Target, a PDZ domain-containing protein from Desulfobulbaceae: MGLALQELTSELAKQFGYDKGQGILITQITPNSPADSVGIQAGQLIEEVNRVRVHSVADLKKAVKKGKNPNQLLLRIRAGEYSKYVVLRIEK

Starting nanobody, numbered sequentially rather than by an antibody scheme: QVQLVESGGGLVQPGGSLRLSCAASGFTFSENRMSWVRQAPGEGFEWVSSIHPEGEIHDGDSAKGRFTTSRDDAKNTLYLQMSNLQPEDTGVYYCATIRIDESLVLSASWGQGTQVTVSS

The predicted pose of the binder on its target:
Amino acid sequence: MGLALQELTSELAKQFGYDKGQGILITQITPNSPADSVGIQAGQLIEEVNRVRVHSVADLKKAVKKGKNPNQLLLRIRAGEYSKYVVLRIEK
Amino acid sequence: QVQLVESGGGLVQPGGSLRLSCAASGFTFSENRMSWVRQAPGEGFEWVSSIHPEGEIHDGDSAKGRFTTSRDDAKNTLYLQMSNLQPEDTGVYYCATIRIDESLVLSASWGQGTQVTVSS
């Protein structure tokens, strides 16, 4: 997958210019991973998984477990001042 | 370490049946959604079905009416009962799951796959 994640603490939200609870912070991207190929970068947020709003790692875990299709995740990513939807395809 | 091992594939005639199994280890099987995915020769991966921890089943188009997914949490085993198989069902069938591990890394785990061949 190529994504390492962290809770968006109040301190990190302030540092990155985000609101408290805005999403889950992406801390690392593995080069040449599915996440890298779709242009996800460290410092961005995951705001939604499969159209479900997530505010914490606990929310993210629930959303990932409840999806229907295991081959992909639809992510809403906050990148700077704008958010975009990306499809992260799960491959062997 | 996560391991998923599929079995039960083989050669079958059109209209036949097979039961696939997936033995799972290295994670809490009962708390995770489990899925079947297949790949026909020269094709991409196709979602077949998923079964949630609560037992709710969601089928892809290829599985509706012909395939039945089940799980036995006591045995850490996922099953796919396939019936009325046709040549287009030929492919490698994989057991898969998506998890966020203790290190907060989003990961997918797949088995090695089991070959299903439907041919007269």

All structures and binding effects here come from computation, not measurement.

## Candidate 1

Substitutions: isoleucine 98 to tryptophan and isoleucine 100 to tyrosine, both in CDR3; predicted classification: strongly affinity-reducing. In the starting template, Ile98 rests against the target's Val64, Pro70 and Ile90, while Ile100 meets its helix at Leu60 and Lys61. The variant yields no reliable complex. The aromatic rings may be too bulky, though neither can be blamed separately.

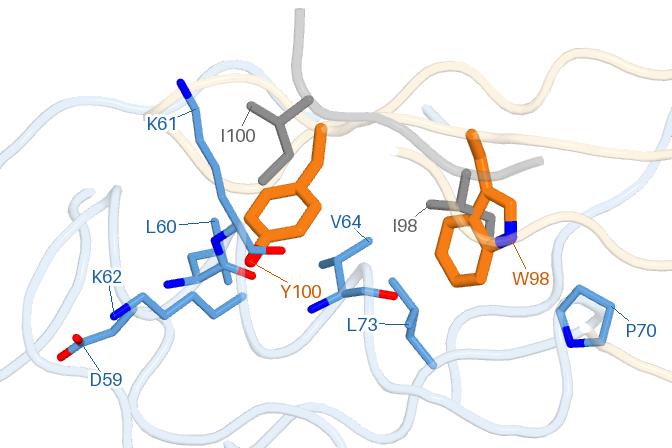
Isoleucine 98 to tryptophan and isoleucine 100 to tyrosine, overlaid on the template's pose near target Leu60, Lys61, Val64 and Pro70, with old side chains gray, new ones orange and target residues blue. In every panel, a dashed line is a polar contact in that particular model; the text follows the consensus of the predictions, so the two can differ.

## Candidate 2

Against the template, the histidine 52 to aspartate variant wins on predicted affinity. In CDR2, His52 lies against the target's Lys66. Asp52 only grazes target Lys65, but the binder's Pro53 now reaches that lysine, and its Ala108 reaches target Met1. A negative charge plausibly suits this lysine-rich stretch, although Asp52 shows no salt bridge in this model. The variant becomes the template.

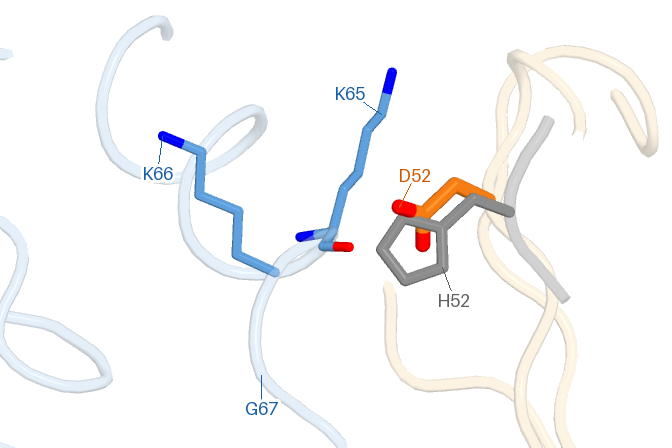
Histidine 52 to aspartate, with target Lys65, Lys66 and Gly67.

## Candidate 3

The mutant with histidine 58 to asparagine and isoleucine 98 to leucine looks, in the prediction, like an improvement. Asn58 in CDR2 settles against the target's Lys68, which histidine only brushed. Leu98 keeps the hydrophobic contacts with target Val64, Leu73 and Ile90 but leaves Pro70. Elsewhere, the binder's Asp52 gains a salt bridge to target Lys66, and its Ala108 loosens from Met1 and Ile90. The credit cannot be divided, and both substitutions carry forward.

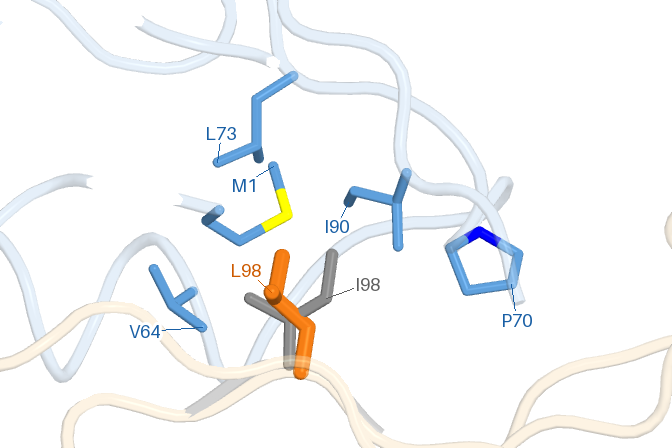
Isoleucine 98 to leucine, with target Val64, Pro70, Leu73 and Ile90.

## Candidate 4

In silico, leucine 98 to isoleucine with arginine 99 to leucine should lower affinity sharply. Ile98 touches the same target residues as leucine. In CDR3, Leu99 gives up the arginine's faint contact with target Val64, and the binder's Arg33 stops leaning on target Lys66. These small shifts do not explain so large a drop. The template stays.

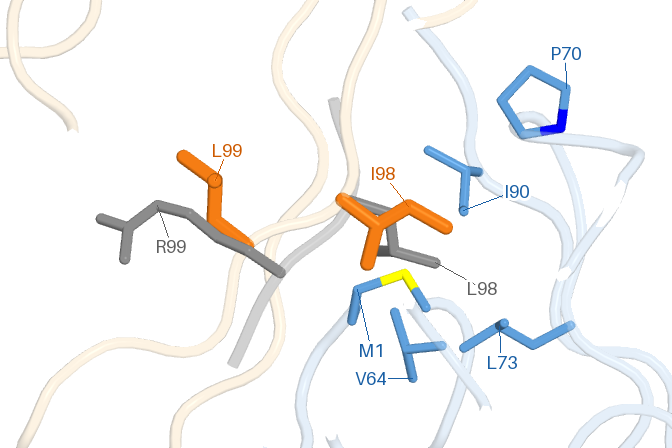
Leucine 98 to isoleucine and arginine 99 to leucine, with target Val64, Pro70, Leu73 and Ile90.

## Candidate 5

For the complex, aspartate 52 to glutamine with proline 53 to valine is predicted to be an affinity-reducing change. Neutral Gln52 trades the salt bridge with target Lys66 for a hydrogen bond to the backbone of Gly67, and Val53 loses proline's contact with target Lys65. The binder's Glu54 also loses its bridge to Lys66. Weaker charge pairing is a likely cost, but removing the rigid proline may matter too. Neither substitution is kept.

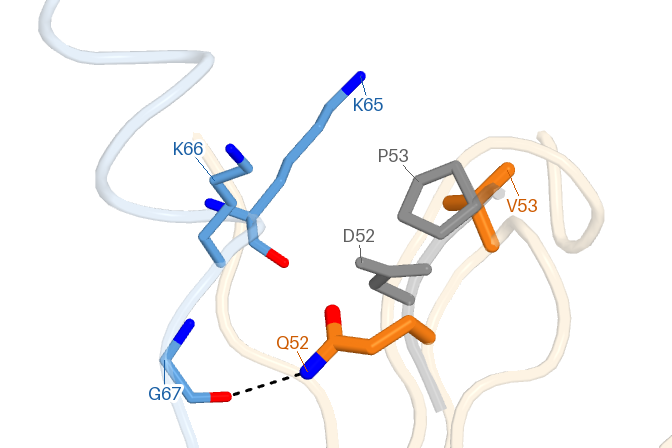
Aspartate 52 to glutamine and proline 53 to valine, with target Lys65, Lys66 and Gly67.

## Candidate 6

Substitution: serine 35 to proline, in CDR1; predicted classification: strongly affinity-reducing. Both side chains touch the target's Pro70. However, the binder's framework Trp47 loses its hydrogen bond to the backbone of target Lys68, and Pro53 leaves target Lys65. Proline has no backbone NH and may distort the surface that cradles this target loop, which a new salt bridge from binder Glu31 to Lys65 apparently cannot offset. Ser35 stays.

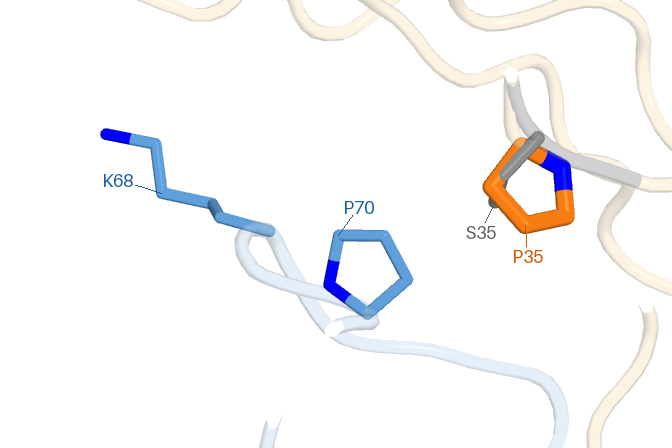
Serine 35 to proline, with target Lys68 and Pro70.

## Candidate 7

Against the template, the aspartate 52 to tyrosine variant loses heavily on predicted affinity. Tyr52 covers the target's Lys65 and Lys66 and hydrogen-bonds to the backbone of Lys66 and Gly67, but the salt bridge is gone. The binder's Arg33 lets go of Lys66, and Pro53 of Lys65. The ring seems to make its contacts at its neighbours' expense, so aspartate is retained.

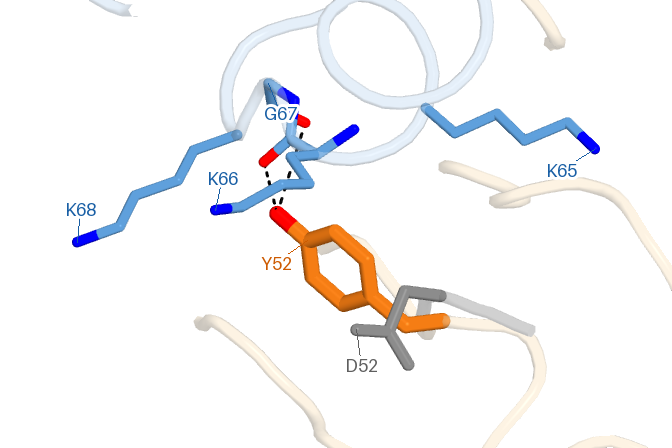
Aspartate 52 to tyrosine, with target Lys65 through Lys68.

## Candidate 8

Honestly, the mutant with arginine 33 to leucine and valine 105 to leucine looks like a step backward in the model. In CDR1, Arg33 runs along target Lys65, Lys66 and Gly67 and hydrogen-bonds to the Lys66 backbone. Leu33 still touches Lys65 and Gly67, but its side chain cannot donate that bond. In CDR3, position 105 shifts from target Ala4 to Leu3. The lost bond is a plausible cause, though it is not isolated. The template is unchanged.

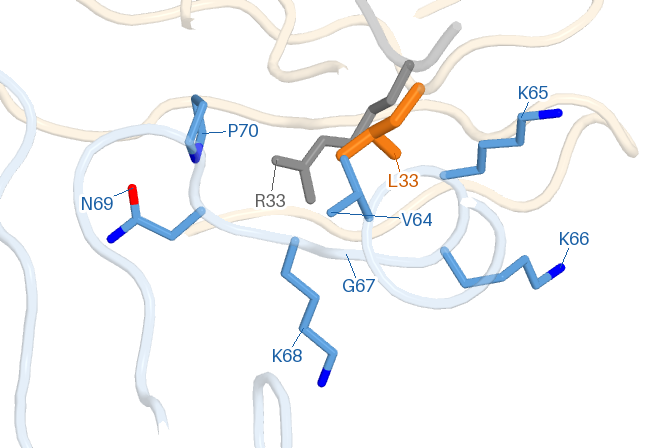
Arginine 33 to leucine, with target Val64 through Pro70.

## Candidate 9

In silico, leucine 98 to glycine with leucine 104 to glutamine should greatly lower affinity. The template's Leu104 pairs its backbone with target Leu5, on a strand, and also makes nonpolar contact with it. Glutamine is polar, while glycine removes the side chain facing target Val64, Leu73 and Ile90. No dependable pose emerges, perhaps because CDR3 loses too much hydrophobic surface. Both leucines stay.

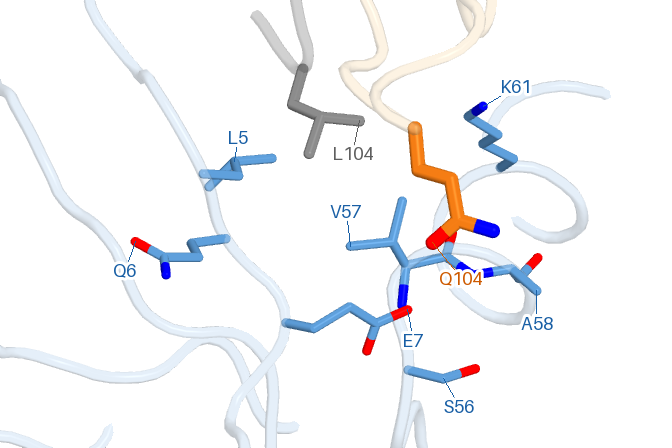
Leucine 104 to glutamine, overlaid on the template's pose near target Leu5, Gln6 and Val57.

## Candidate 10

For the complex, aspartate 52 to glutamate is computed to be a strongly affinity-reducing change. Despite its identical charge, Glu52 makes no salt bridge with target Lys66 and only skims Lys65. The binder's Glu54 loses its own bridge, and Pro53 leaves Lys65. An extra methylene apparently misplaces the carboxylate, suggesting that this site needs short reach as well as charge. Asp52 remains.

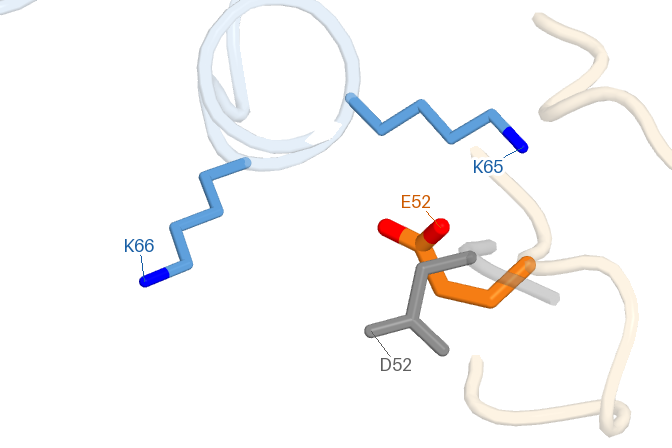
Aspartate 52 to glutamate, with target Lys65 and Lys66.

## Candidate 11

Substitutions: asparagine 58 to serine and leucine 98 to proline; predicted classification: strongly affinity-reducing. The model cannot place this variant with confidence. Serine may be too short to keep asparagine's contact with target Lys68. Proline could bend the base of CDR3 while covering less of target Val64, Leu73 and Ile90. Either might be responsible, and neither is kept.

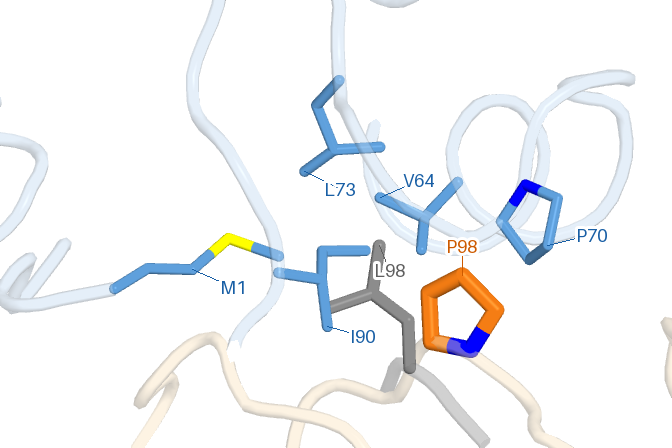
Leucine 98 to proline, with target Val64, Pro70, Leu73 and Ile90.

## Candidate 12

Against the template, the alanine 108 to valine variant wins on computed affinity. Ala108, late in CDR3, hardly reaches the target's Met1 and Ile90. Valine sits firmly against Ile90, probably filling a small hydrophobic gap, while the binder's Leu98 withdraws from that residue. Farther away, binder Arg33 adds hydrogen bonds to the target backbone at Val64 and Lys68, and Asn58 adds one at Gly67, though Glu31 loses its bond to Lys65. This is the new template.

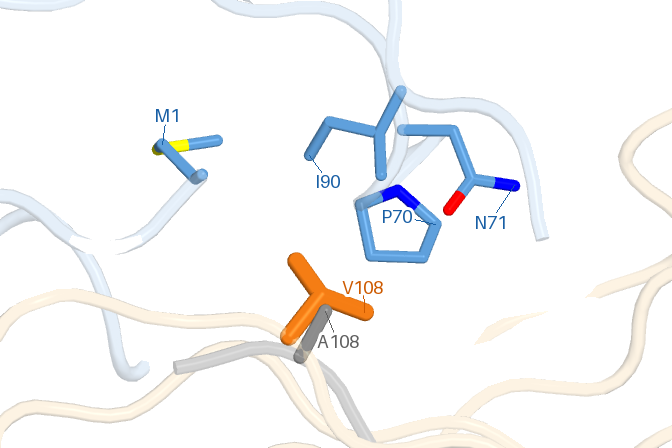
Alanine 108 to valine, with target Met1, Pro70, Asn71 and Ile90.

## Candidate 13

The mutant with aspartate 52 to glutamate and isoleucine 100 to serine looks like a long step backward in the prediction. No credible complex forms. Serine removes the nonpolar bulk facing target Leu60 and Lys61, but Glu52 already fared badly alone, so the serine's own effect is unclear. The template stands.

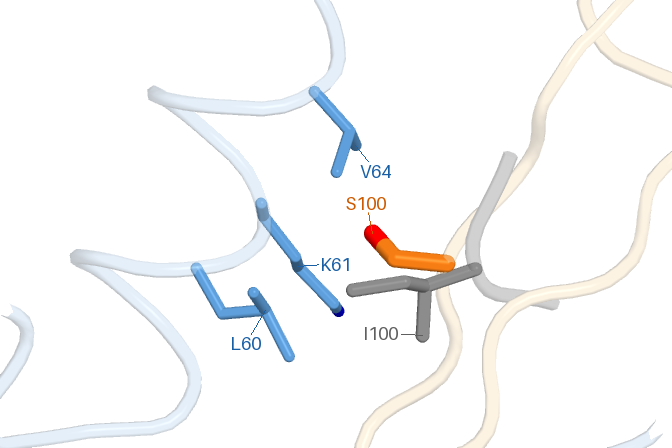
Isoleucine 100 to serine, overlaid on the template's pose near target Leu60, Lys61 and Val64.

## Candidate 14

In silico, arginine 33 to lysine with serine 50 to asparagine should lower affinity substantially. Arg33 hydrogen-bonds to the target backbone at Val64, Lys66, Gly67 and Lys68, whereas Lys33 keeps only the Gly67 bond. In CDR2, Asn50 loses serine's bond to the Lys68 backbone, and the binder's Trp47 and Asn58 lose their bonds to this loop too. The network probably depends on arginine's broad guanidinium group, serine's small size, or both. Neither substitution carries forward.

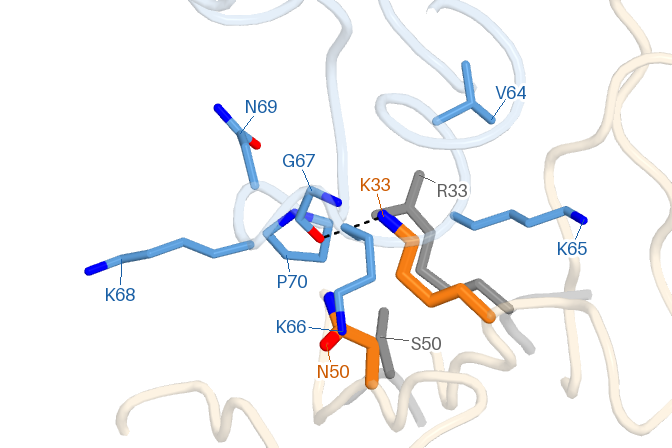
Arginine 33 to lysine and serine 50 to asparagine, with target Val64 through Pro70.

## Candidate 15

For the complex, leucine 98 to tryptophan with leucine 104 to valine is modelled as a strongly affinity-reducing change. Val104 preserves leucine's contacts with target Leu5 and Val57. Trp98 spreads beyond target Val64 and Leu73 to Met1, Gln72, Leu88 and Ile90, and hydrogen-bonds to the Pro70 backbone. Meanwhile, binder Arg33 and Trp47 lose their bonds to target Lys68, and Arg33 also its bond to Val64. The large ring may push the target loop out of position. The template keeps both leucines.

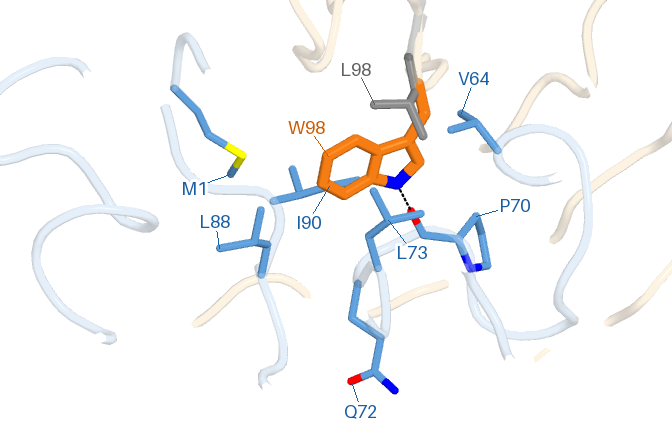
Leucine 98 to tryptophan, with target Met1, Val64, Pro70, Gln72, Leu73, Leu88 and Ile90.

## Candidate 16

Substitutions: isoleucine 100 to valine and serine 103 to alanine, both in CDR3; predicted classification: affinity-enhancing. Val100 meets the target's Leu60 and Lys61 just as isoleucine does, and neither residue at position 103 touches the target consistently. The contacts do not account for the gain. Both substitutions enter the template.

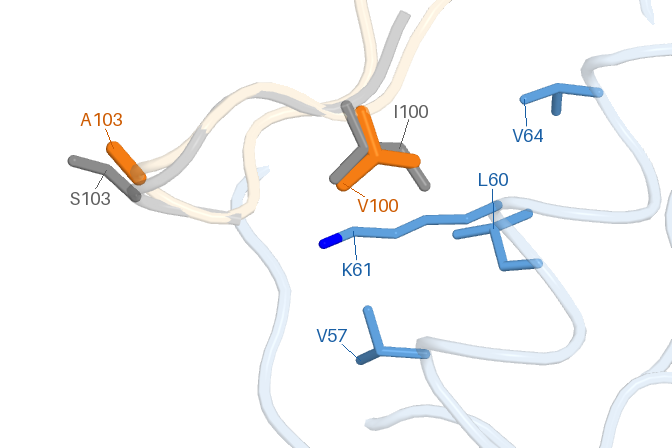
Isoleucine 100 to valine and serine 103 to alanine, with target Val57, Leu60, Lys61 and Val64.

## Candidate 17

Against the template, the leucine 106 to arginine variant loses by a wide margin on predicted affinity. In CDR3, Leu106 nestles against the target's Met1 and Leu3 and pairs its backbone with Leu3. With arginine, no trustworthy pose is found, probably because a long, charged side chain fits poorly in this hydrophobic site. Leu106 stays.

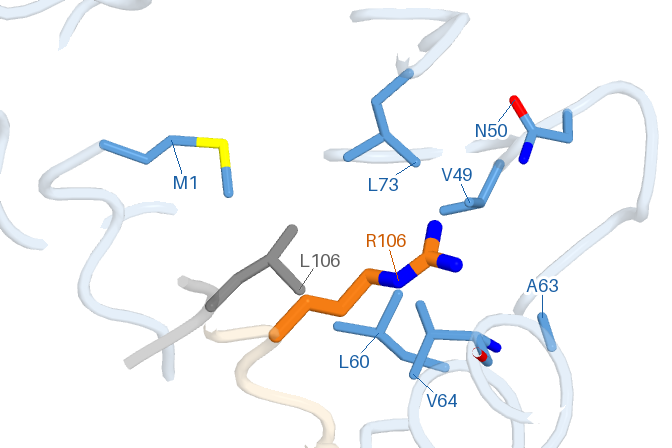
Leucine 106 to arginine, overlaid on the template's pose near target Met1, Leu60, Val64 and Leu73.

## What the predictions favor

The best design overall is candidate 16: QVQLVESGGGLVQPGGSLRLSCAASGFTFSENRMSWVRQAPGEGFEWVSSIDPEGEINDGDSAKGRFTTSRDDAKNTLYLQMSNLQPEDTGVYYCATLRVDEALVLSVSWGQGTQVTVSS

It carries Asp52, Asn58, Leu98, Val100, Ala103 and Val108. Its interface is modelled with confidence, and its predicted binding is far better than that of the starting nanobody.

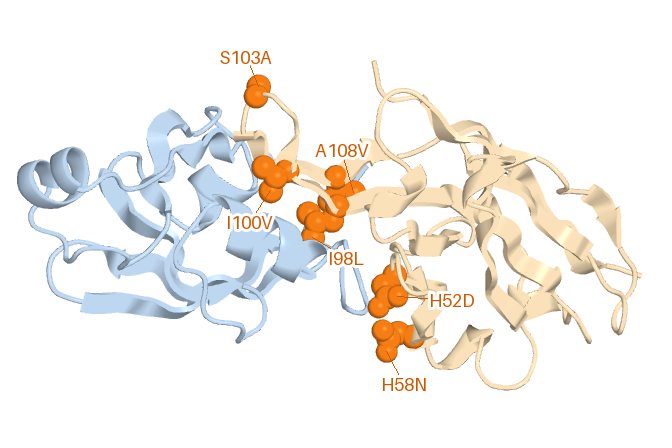
The final complex, with the target pale blue, the binder pale orange and side chains that differ from the start as orange spheres.

Along the target's Lys65 to Pro70 stretch, the predictions favor precisely placed polar groups. The binder's Arg33, Trp47, Ser50 and Asn58 hydrogen-bond to the target backbone, Ser35 sits against Pro70, and Asp52 and Glu54 pair with Lys66. Position 52 does best with a short acid.

In CDR3, they favor modest aliphatic side chains: Leu98 at target Val64, Val100 at Leu60 and Lys61, and Val108 at Ile90. The binder's Leu104 and Leu106 add nonpolar contact and backbone pairing with target Leu5 and Leu3. Its framework aromatics Phe45, Tyr94 and Trp110 meet target Lys92, although no candidate tests them.

The clearest things to avoid are glutamate or tyrosine at binder position 52, proline at 35 and arginine at 106. Replacing Arg33, or putting tryptophan, glycine or proline at 98, is also disfavored, though only tested alongside other substitutions. Extra contacts from a large side chain appear not to pay when the hydrogen bonds to the target loop suffer.